# Mutating a minibinder against a bacterial thioredoxin-like fold domain-containing protein

Target sequence: MAQRHIEVFTTGCPGCEPAVNLVHEMAGPNCQVVVRDLRSNGDATAKAAEYGITRVPAVVVDGRVAECCTGAHGPTREGLSAAGVGRC

Starting binder, 80 residues: SRRVEELIDEVAEAFMERDYSRAARAARRLLREAGLPDDILILVEMFQRMRRLRRRYRGDRRAYRRAARRAIRRFLRELQ

This is the structural model for those sequences.
């Protein structure tokens, strides 16, 4: 069954926490949300390299980097909605 | 130094084997031994470069190993 798949890349620092929380809030229980902490294991680092991620927090929706929602500013509710978060 | 070269070899071999946990641990230690910042986004950039080399030299492990060693040394010099 096709379900919207959302990946949030973080370093696990408090500065990334608001972004993770917003994604969970908007996605609700029906989206697949995976938090990939770059400091926890090398697989997250390899995945970030695959996507070409250069800044965190970063949001990837169904395998596509949400450019509006990546970087030091963090995601906005409007940007996440435009990227499809909440349409699961 | 000898320790730095050993870590370069470990990063290259672990990455080729897709042992990303081992590659990441070796890369972090490599940065520390080289006196460079402990910045996880530096590791992401290193992995991006190595991913390109692994793809470029698909099927030629010796060429990959030579290219990866050169690329990692160059990358470290760029950071210094």
């Amino acid at each position: 069954m096709a379900q919207r798949h959302i990946e949030v890349f973080t370093t696990g620092c408090p500065g990334c926490e608001p972004a993770v929380n917003l994604v969970h809030e908007m996605a609700g229980p029906n989206c697949q949300v995976v938090v990939r902490d770059l400091r926890s294991n090398g697989d997250a680092t390899a995945k970030a390299a695959e996507y070409g991620i250069t800044r965190v927090p970063a949001v990837v929706v169904d395998g596509r980097v949400a450019e509006c929602c990546t970087g030091a500013h963090g995601p906005t509710r409007e940007g996440l909605s435009a990227a499809g978060v909440g349409r699961c | 130094s000898r320790r730095v070269e050993e870590l370069i070899d470990e990063v290259a071999e672990a990455f080729m084997e897709r042992d990303y946990s081992r590659a990441a641990r070796a890369a972090r230690r490599l940065l520390r031994e080289a006196g460079l910042p402990d910045d996880i986004l530096i590791l992401v950039e290193m992995f991006q470069r190595m991913r390109r080399l692994r793809r470029r030299y698909r099927g030629d492990r010796r060429a990959y190993r030579r290219a990866a060693r050169r690329a990692i040394r160059r990358f470290l010099r760029e950071l210094q």

All structures and binding effects here are computed predictions, not measurements.

## Helices 2 and 3

Step 1 changes S to N at position 21, in helix 2, and R to L at position 51, in helix 3. S21 grazes target N41 and G42, while R51 rests against target E50. The pair improves predicted binding and becomes the parent. N21 hydrogen-bonds to the backbone of target G42, and L51 lightly touches target A46, A49 and E50. The longer amide may reach the backbone more easily than serine, but neither mutation is tested alone.

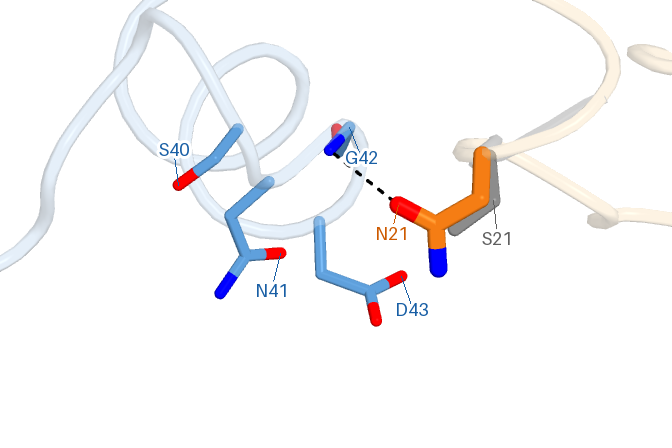
S to N at position 21 near target N41 and G42, with the old side chain gray, the new one orange and target residues blue. Dashes in these pictures mark polar contacts in a single prediction; the description keeps to bonds found in a majority of the models.

Step 2 makes two mutations in helix 3: F to H at position 47 and Q to V at position 48. F47 lies against target T45 and A46, and Q48 against target A49. Predicted binding is far weaker, and the parent stays. The complex cannot be modelled reliably, so the new contacts are unknown. Polar histidine may suit this methyl-bearing patch poorly, though valine could also be responsible.

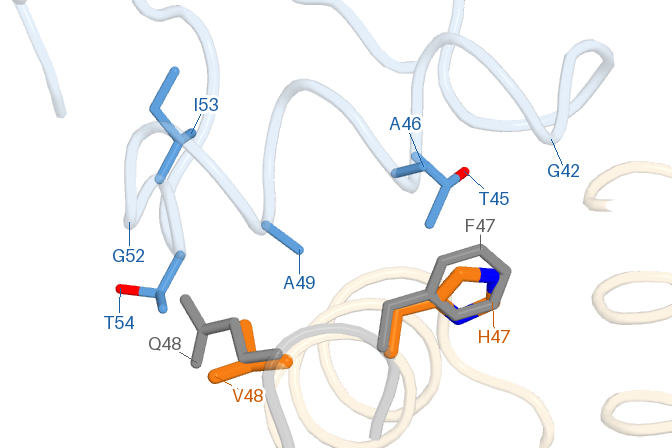
F to H at position 47 and Q to V at position 48, near target T45, A46 and A49.

Step 3 is Y to H at position 20, where the ring covers target G42 and A46. The change is computed to be roughly neutral and is not kept. H20 retains those contacts and hydrogen-bonds to target D43. Either flat ring seems able to cover these small residues.

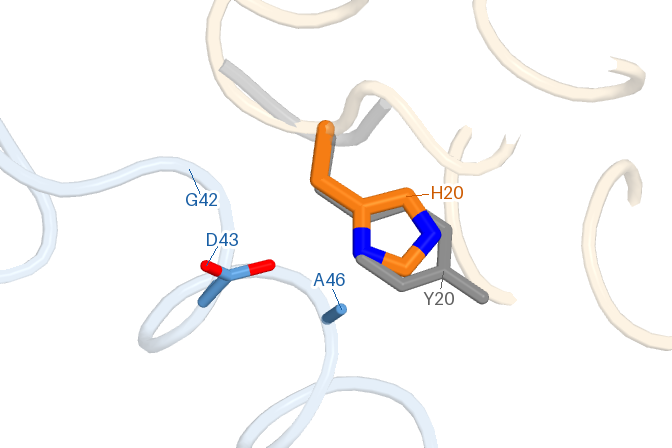
Y to H at position 20, with target G42, D43 and A46.

## The middle of helix 3

Step 4 is L to I at position 43, where leucine leans on target T45. According to the prediction, the binder holds the target better, and this becomes the parent. I43 only skims T45. Binder L51 settles against target A49 and E50, while binder L41 loses target T54. Isoleucine's different branching may seat the helix better, though the contacts give no clear explanation.

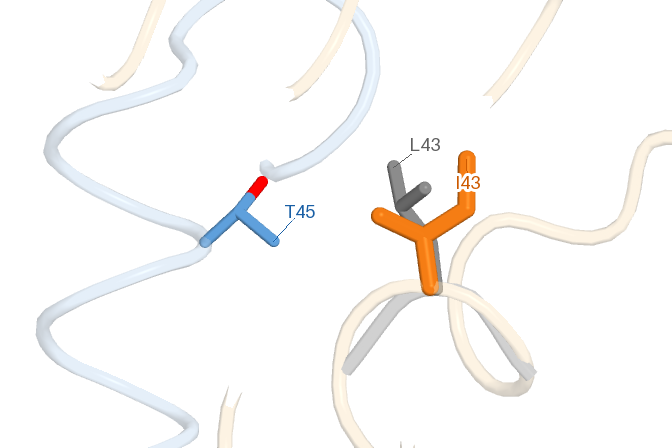
L to I at position 43, beside target T45.

Step 5 combines I to M at position 43 with F to L at position 47. I43 brushes target T45, and F47 covers target T45 and A46. This variant is expected to bind far worse and is dropped. M43 still brushes T45, but L47 makes only glancing contact with target T45 and A49. Losing the broad ring is a plausible cause, although methionine may contribute.

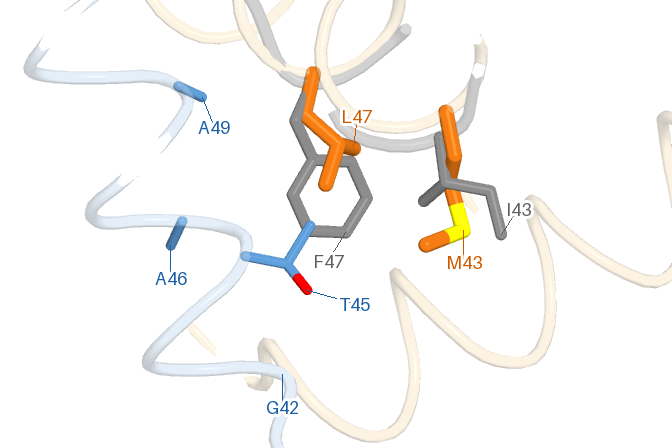
I to M at position 43 and F to L at position 47, near target T45, A46 and A49.

Step 6 mutates that ring over target T45 and A46 alone, with F to M at position 47. The variant ranks below the parent for predicted binding and is set aside. M47 reaches the same residues, suggesting that a flexible hydrophobic chain cannot match phenylalanine's rigid, flat face.

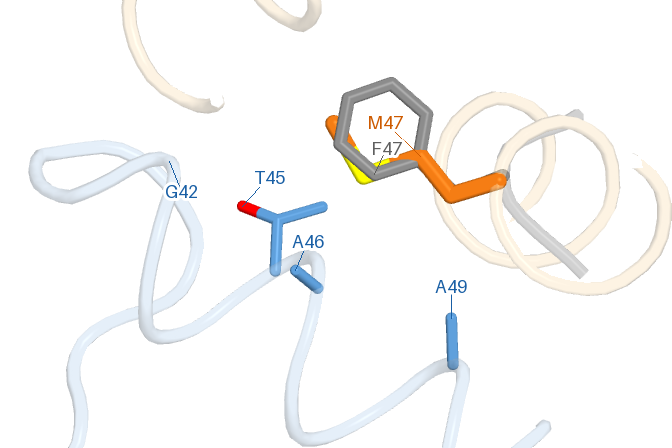
F to M at position 47, with target T45 and A46.

## Around the edges of the site

Step 7 pairs D to E at position 38 with L to R at position 51. Binder D38, in a loop, has no lasting target contact, while L51 meets target A49 and E50. The pair has little effect on predicted binding, so the parent stands. E38 stays clear of the target, and R51 contacts only E50. Position 51 appears to accept either a hydrophobic or a positive side chain.

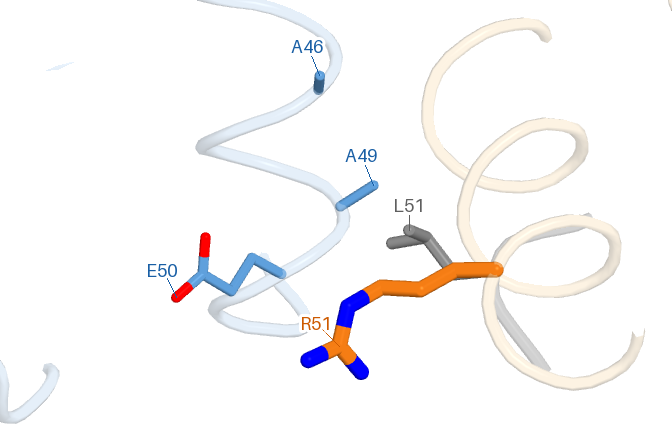
L to R at position 51, near target A49 and E50.

Step 8 is A to L at position 24 with Q to D at position 48. A24, in helix 2, just reaches target G42. Q48 contacts target A49 and hydrogen-bonds to the backbone of target I53. Modelled binding is about the same, and neither mutation is retained. L24 lies against target N41 and G42, while the shorter D48 loses the hydrogen bond and only grazes A49. The effects may cancel, or both may be small.

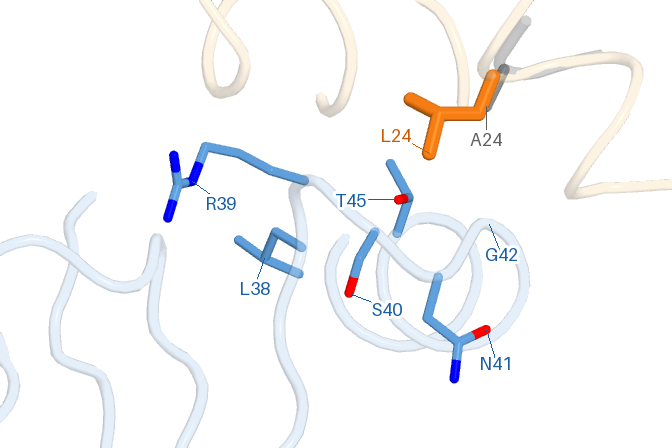
A to L at position 24, near target N41 and G42.

## The first turns of helix 3

Step 9 is I to N at position 43, which lightly touches target T45. The change badly hurts predicted binding and is discarded. The binder docks differently, with N43 just reaching target T54. Hydrophobic character here probably helps support the original arrangement, even with little direct contact.

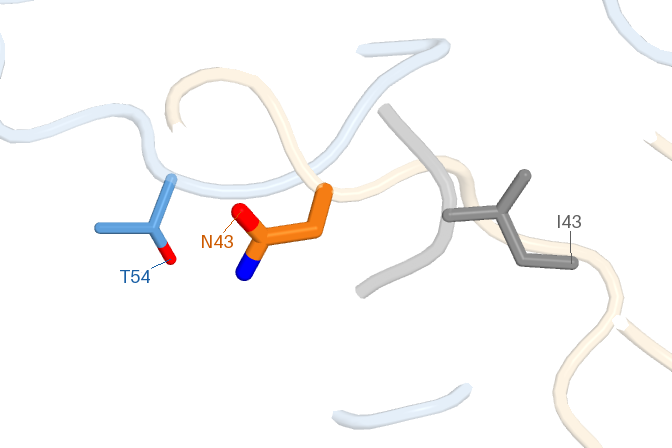
I to N at position 43 near target T54, with the old binder overlaid on the new pose.

Step 10 is I to A at position 40, where isoleucine presses against target loop residues L38 and R39. The prediction has this binder holding the target better, making it the parent. A40 keeps only L38, while binder V44 gains target L38 and T45. The smaller, helix-friendly side chain may let helix 3 nestle closer.

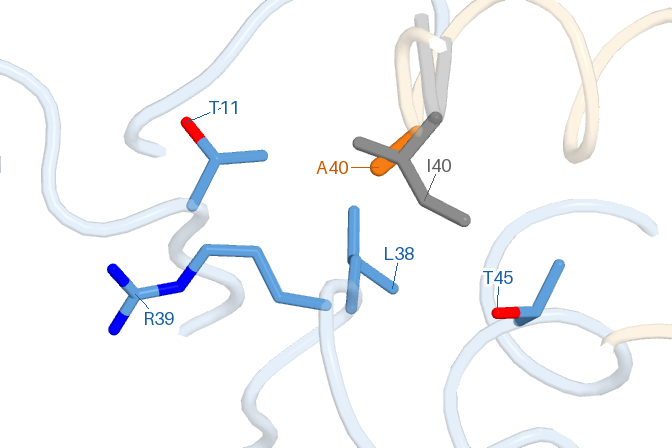
I to A at position 40, beside target L38 and R39.

Step 11 is V to Y at position 44, which sits among target L38, T45, A48 and A49. This variant is predicted to bind far worse and goes no further. The binder shifts, and Y44 retains only L38 and A48. Binder N21 loses its hydrogen bond, and binder Y20 slides from target G42 toward target A49 and E50. Tyrosine is probably too bulky for the space valine fills.

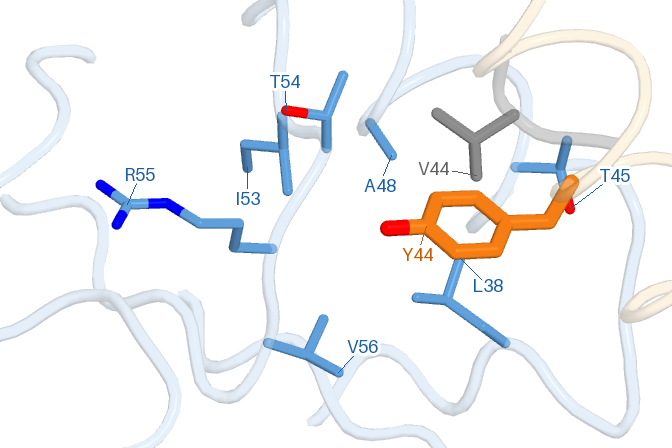
V to Y at position 44, with target L38, T45 and A48.

## Across the three helices

Step 12 combines F to Y at position 15 with A to P at position 40. F15, in helix 1, makes no persistent target contact, and A40 touches target L38. The variant ranks about level with the parent in the prediction and is not adopted. Y15 remains off the interface, while P40 meets target T11, L38 and R39. Proline is often tolerated near the start of a helix, which may explain its fit.

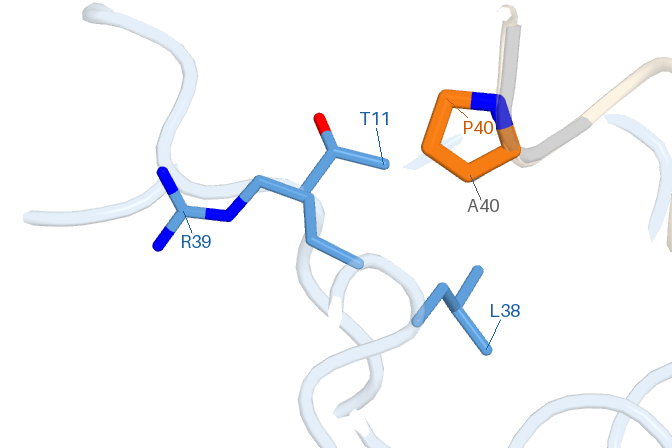
A to P at position 40, with target T11, L38 and R39.

Step 13 changes Y to L at position 20 and L to S at position 41. Y20 covers target G42 and A46, and L41 rests on target T54 and V56. Together they severely impair predicted binding, so the parent is kept. L20 retains only A46, S41 scarcely reaches T54, and binder V44 and L51 also lose contacts. Reduced nonpolar coverage is a likely cause, but the two effects cannot be separated.

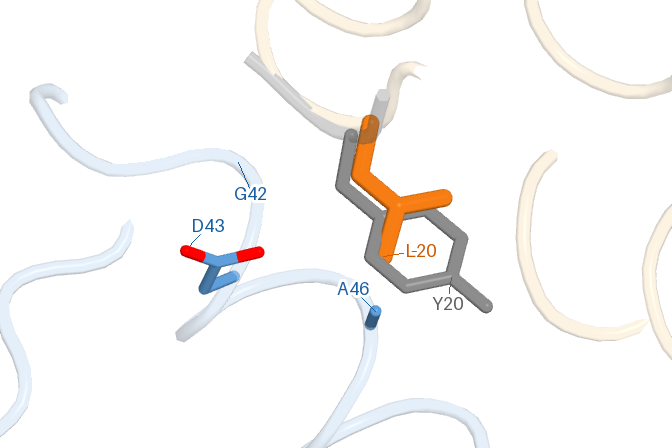
Y to L at position 20, near target G42 and A46.

Step 14 is Q to R at position 48, whose glutamine touches target A49 and hydrogen-bonds to the backbone of target I53. Expected binding is about the same, and Q48 stays. R48 keeps the A49 contact without the hydrogen bond, so that bond seems dispensable.

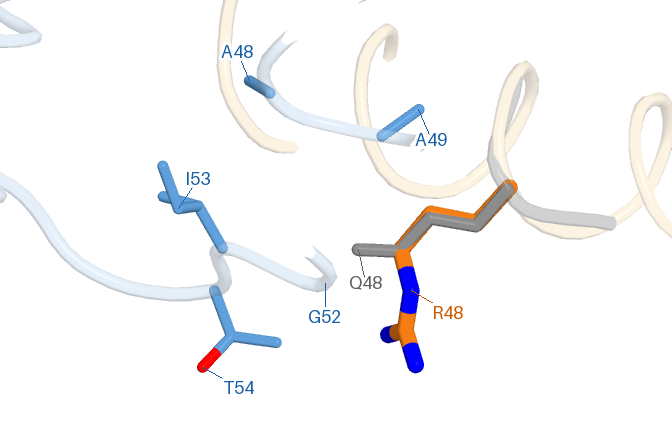
Q to R at position 48, near target A49 and I53.

Step 15 is R to S at position 3, a helix 1 site with no stable target contact. The change is essentially neutral for predicted binding and is left out. S3 is also remote from the target, which likely explains the result. Elsewhere, binder R28 gains a hydrogen bond to the backbone of target R39.

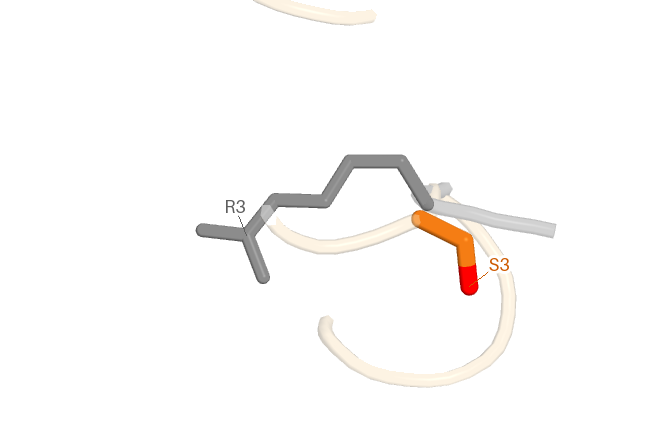
R to S at position 3, with no target residue close enough to draw.

Step 16 makes A to L at position 24 on its own, where alanine skims target G42. The binder is modelled as holding the target about equally well, and the parent remains. L24 spreads over target S40, N41 and G42, and binder R28 and L41 gain contacts, but binder V44 and L51 lose some. Gains at the edge may be offset along helix 3.

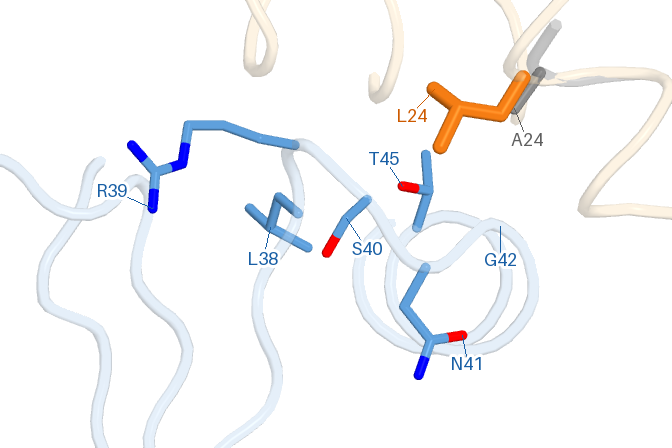
A to L at position 24, with target S40, N41 and G42.

## What the target wants

The best design comes from step 10 and carries N21, A40, I43 and L51. Its interface is modelled with confidence, and its predicted binding is far better than the starting binder's.

Final sequence: SRRVEELIDEVAEAFMERDYNRAARAARRLLREAGLPDDALIIVEMFQRMLRLRRRYRGDRRAYRRAARRAIRRFLRELQ

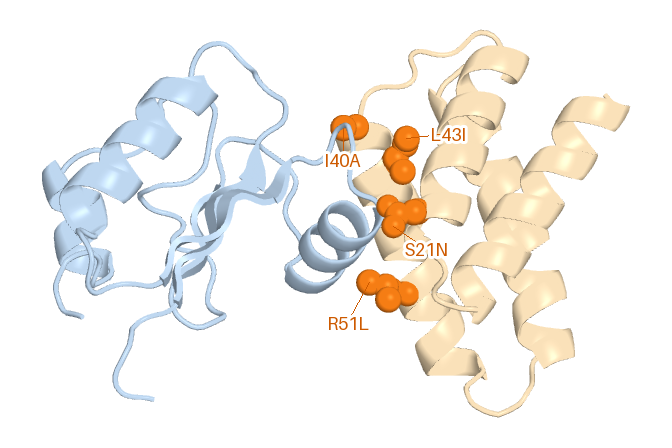
The final complex, with the target pale blue, the binder pale orange and side chains that differ from the start as orange spheres.

The predictions favor a closely fitted, mostly hydrophobic helix 3 against the target's short helix and flanking loops. They favor compact V44 among target L38, T45, A48 and A49, aromatic F47 over target T45 and A46, a small residue such as A40 beside target L38, and hydrophobic I43. Binder L41 covers target T54 and V56, though it is never mutated alone.

On helix 2, the favored arrangement is a ring at position 20, tyrosine or histidine, over target G42 and A46, with N21 hydrogen-bonding to the G42 backbone. Binder positions 24, 48 and 51 appear more tolerant.

The predictions argue against a bulky ring at binder position 44, a polar residue at 43, giving up phenylalanine at 47, and losing Y20 and L41 together. Extra contacts or hydrogen bonds at the edge do not by themselves improve predicted binding.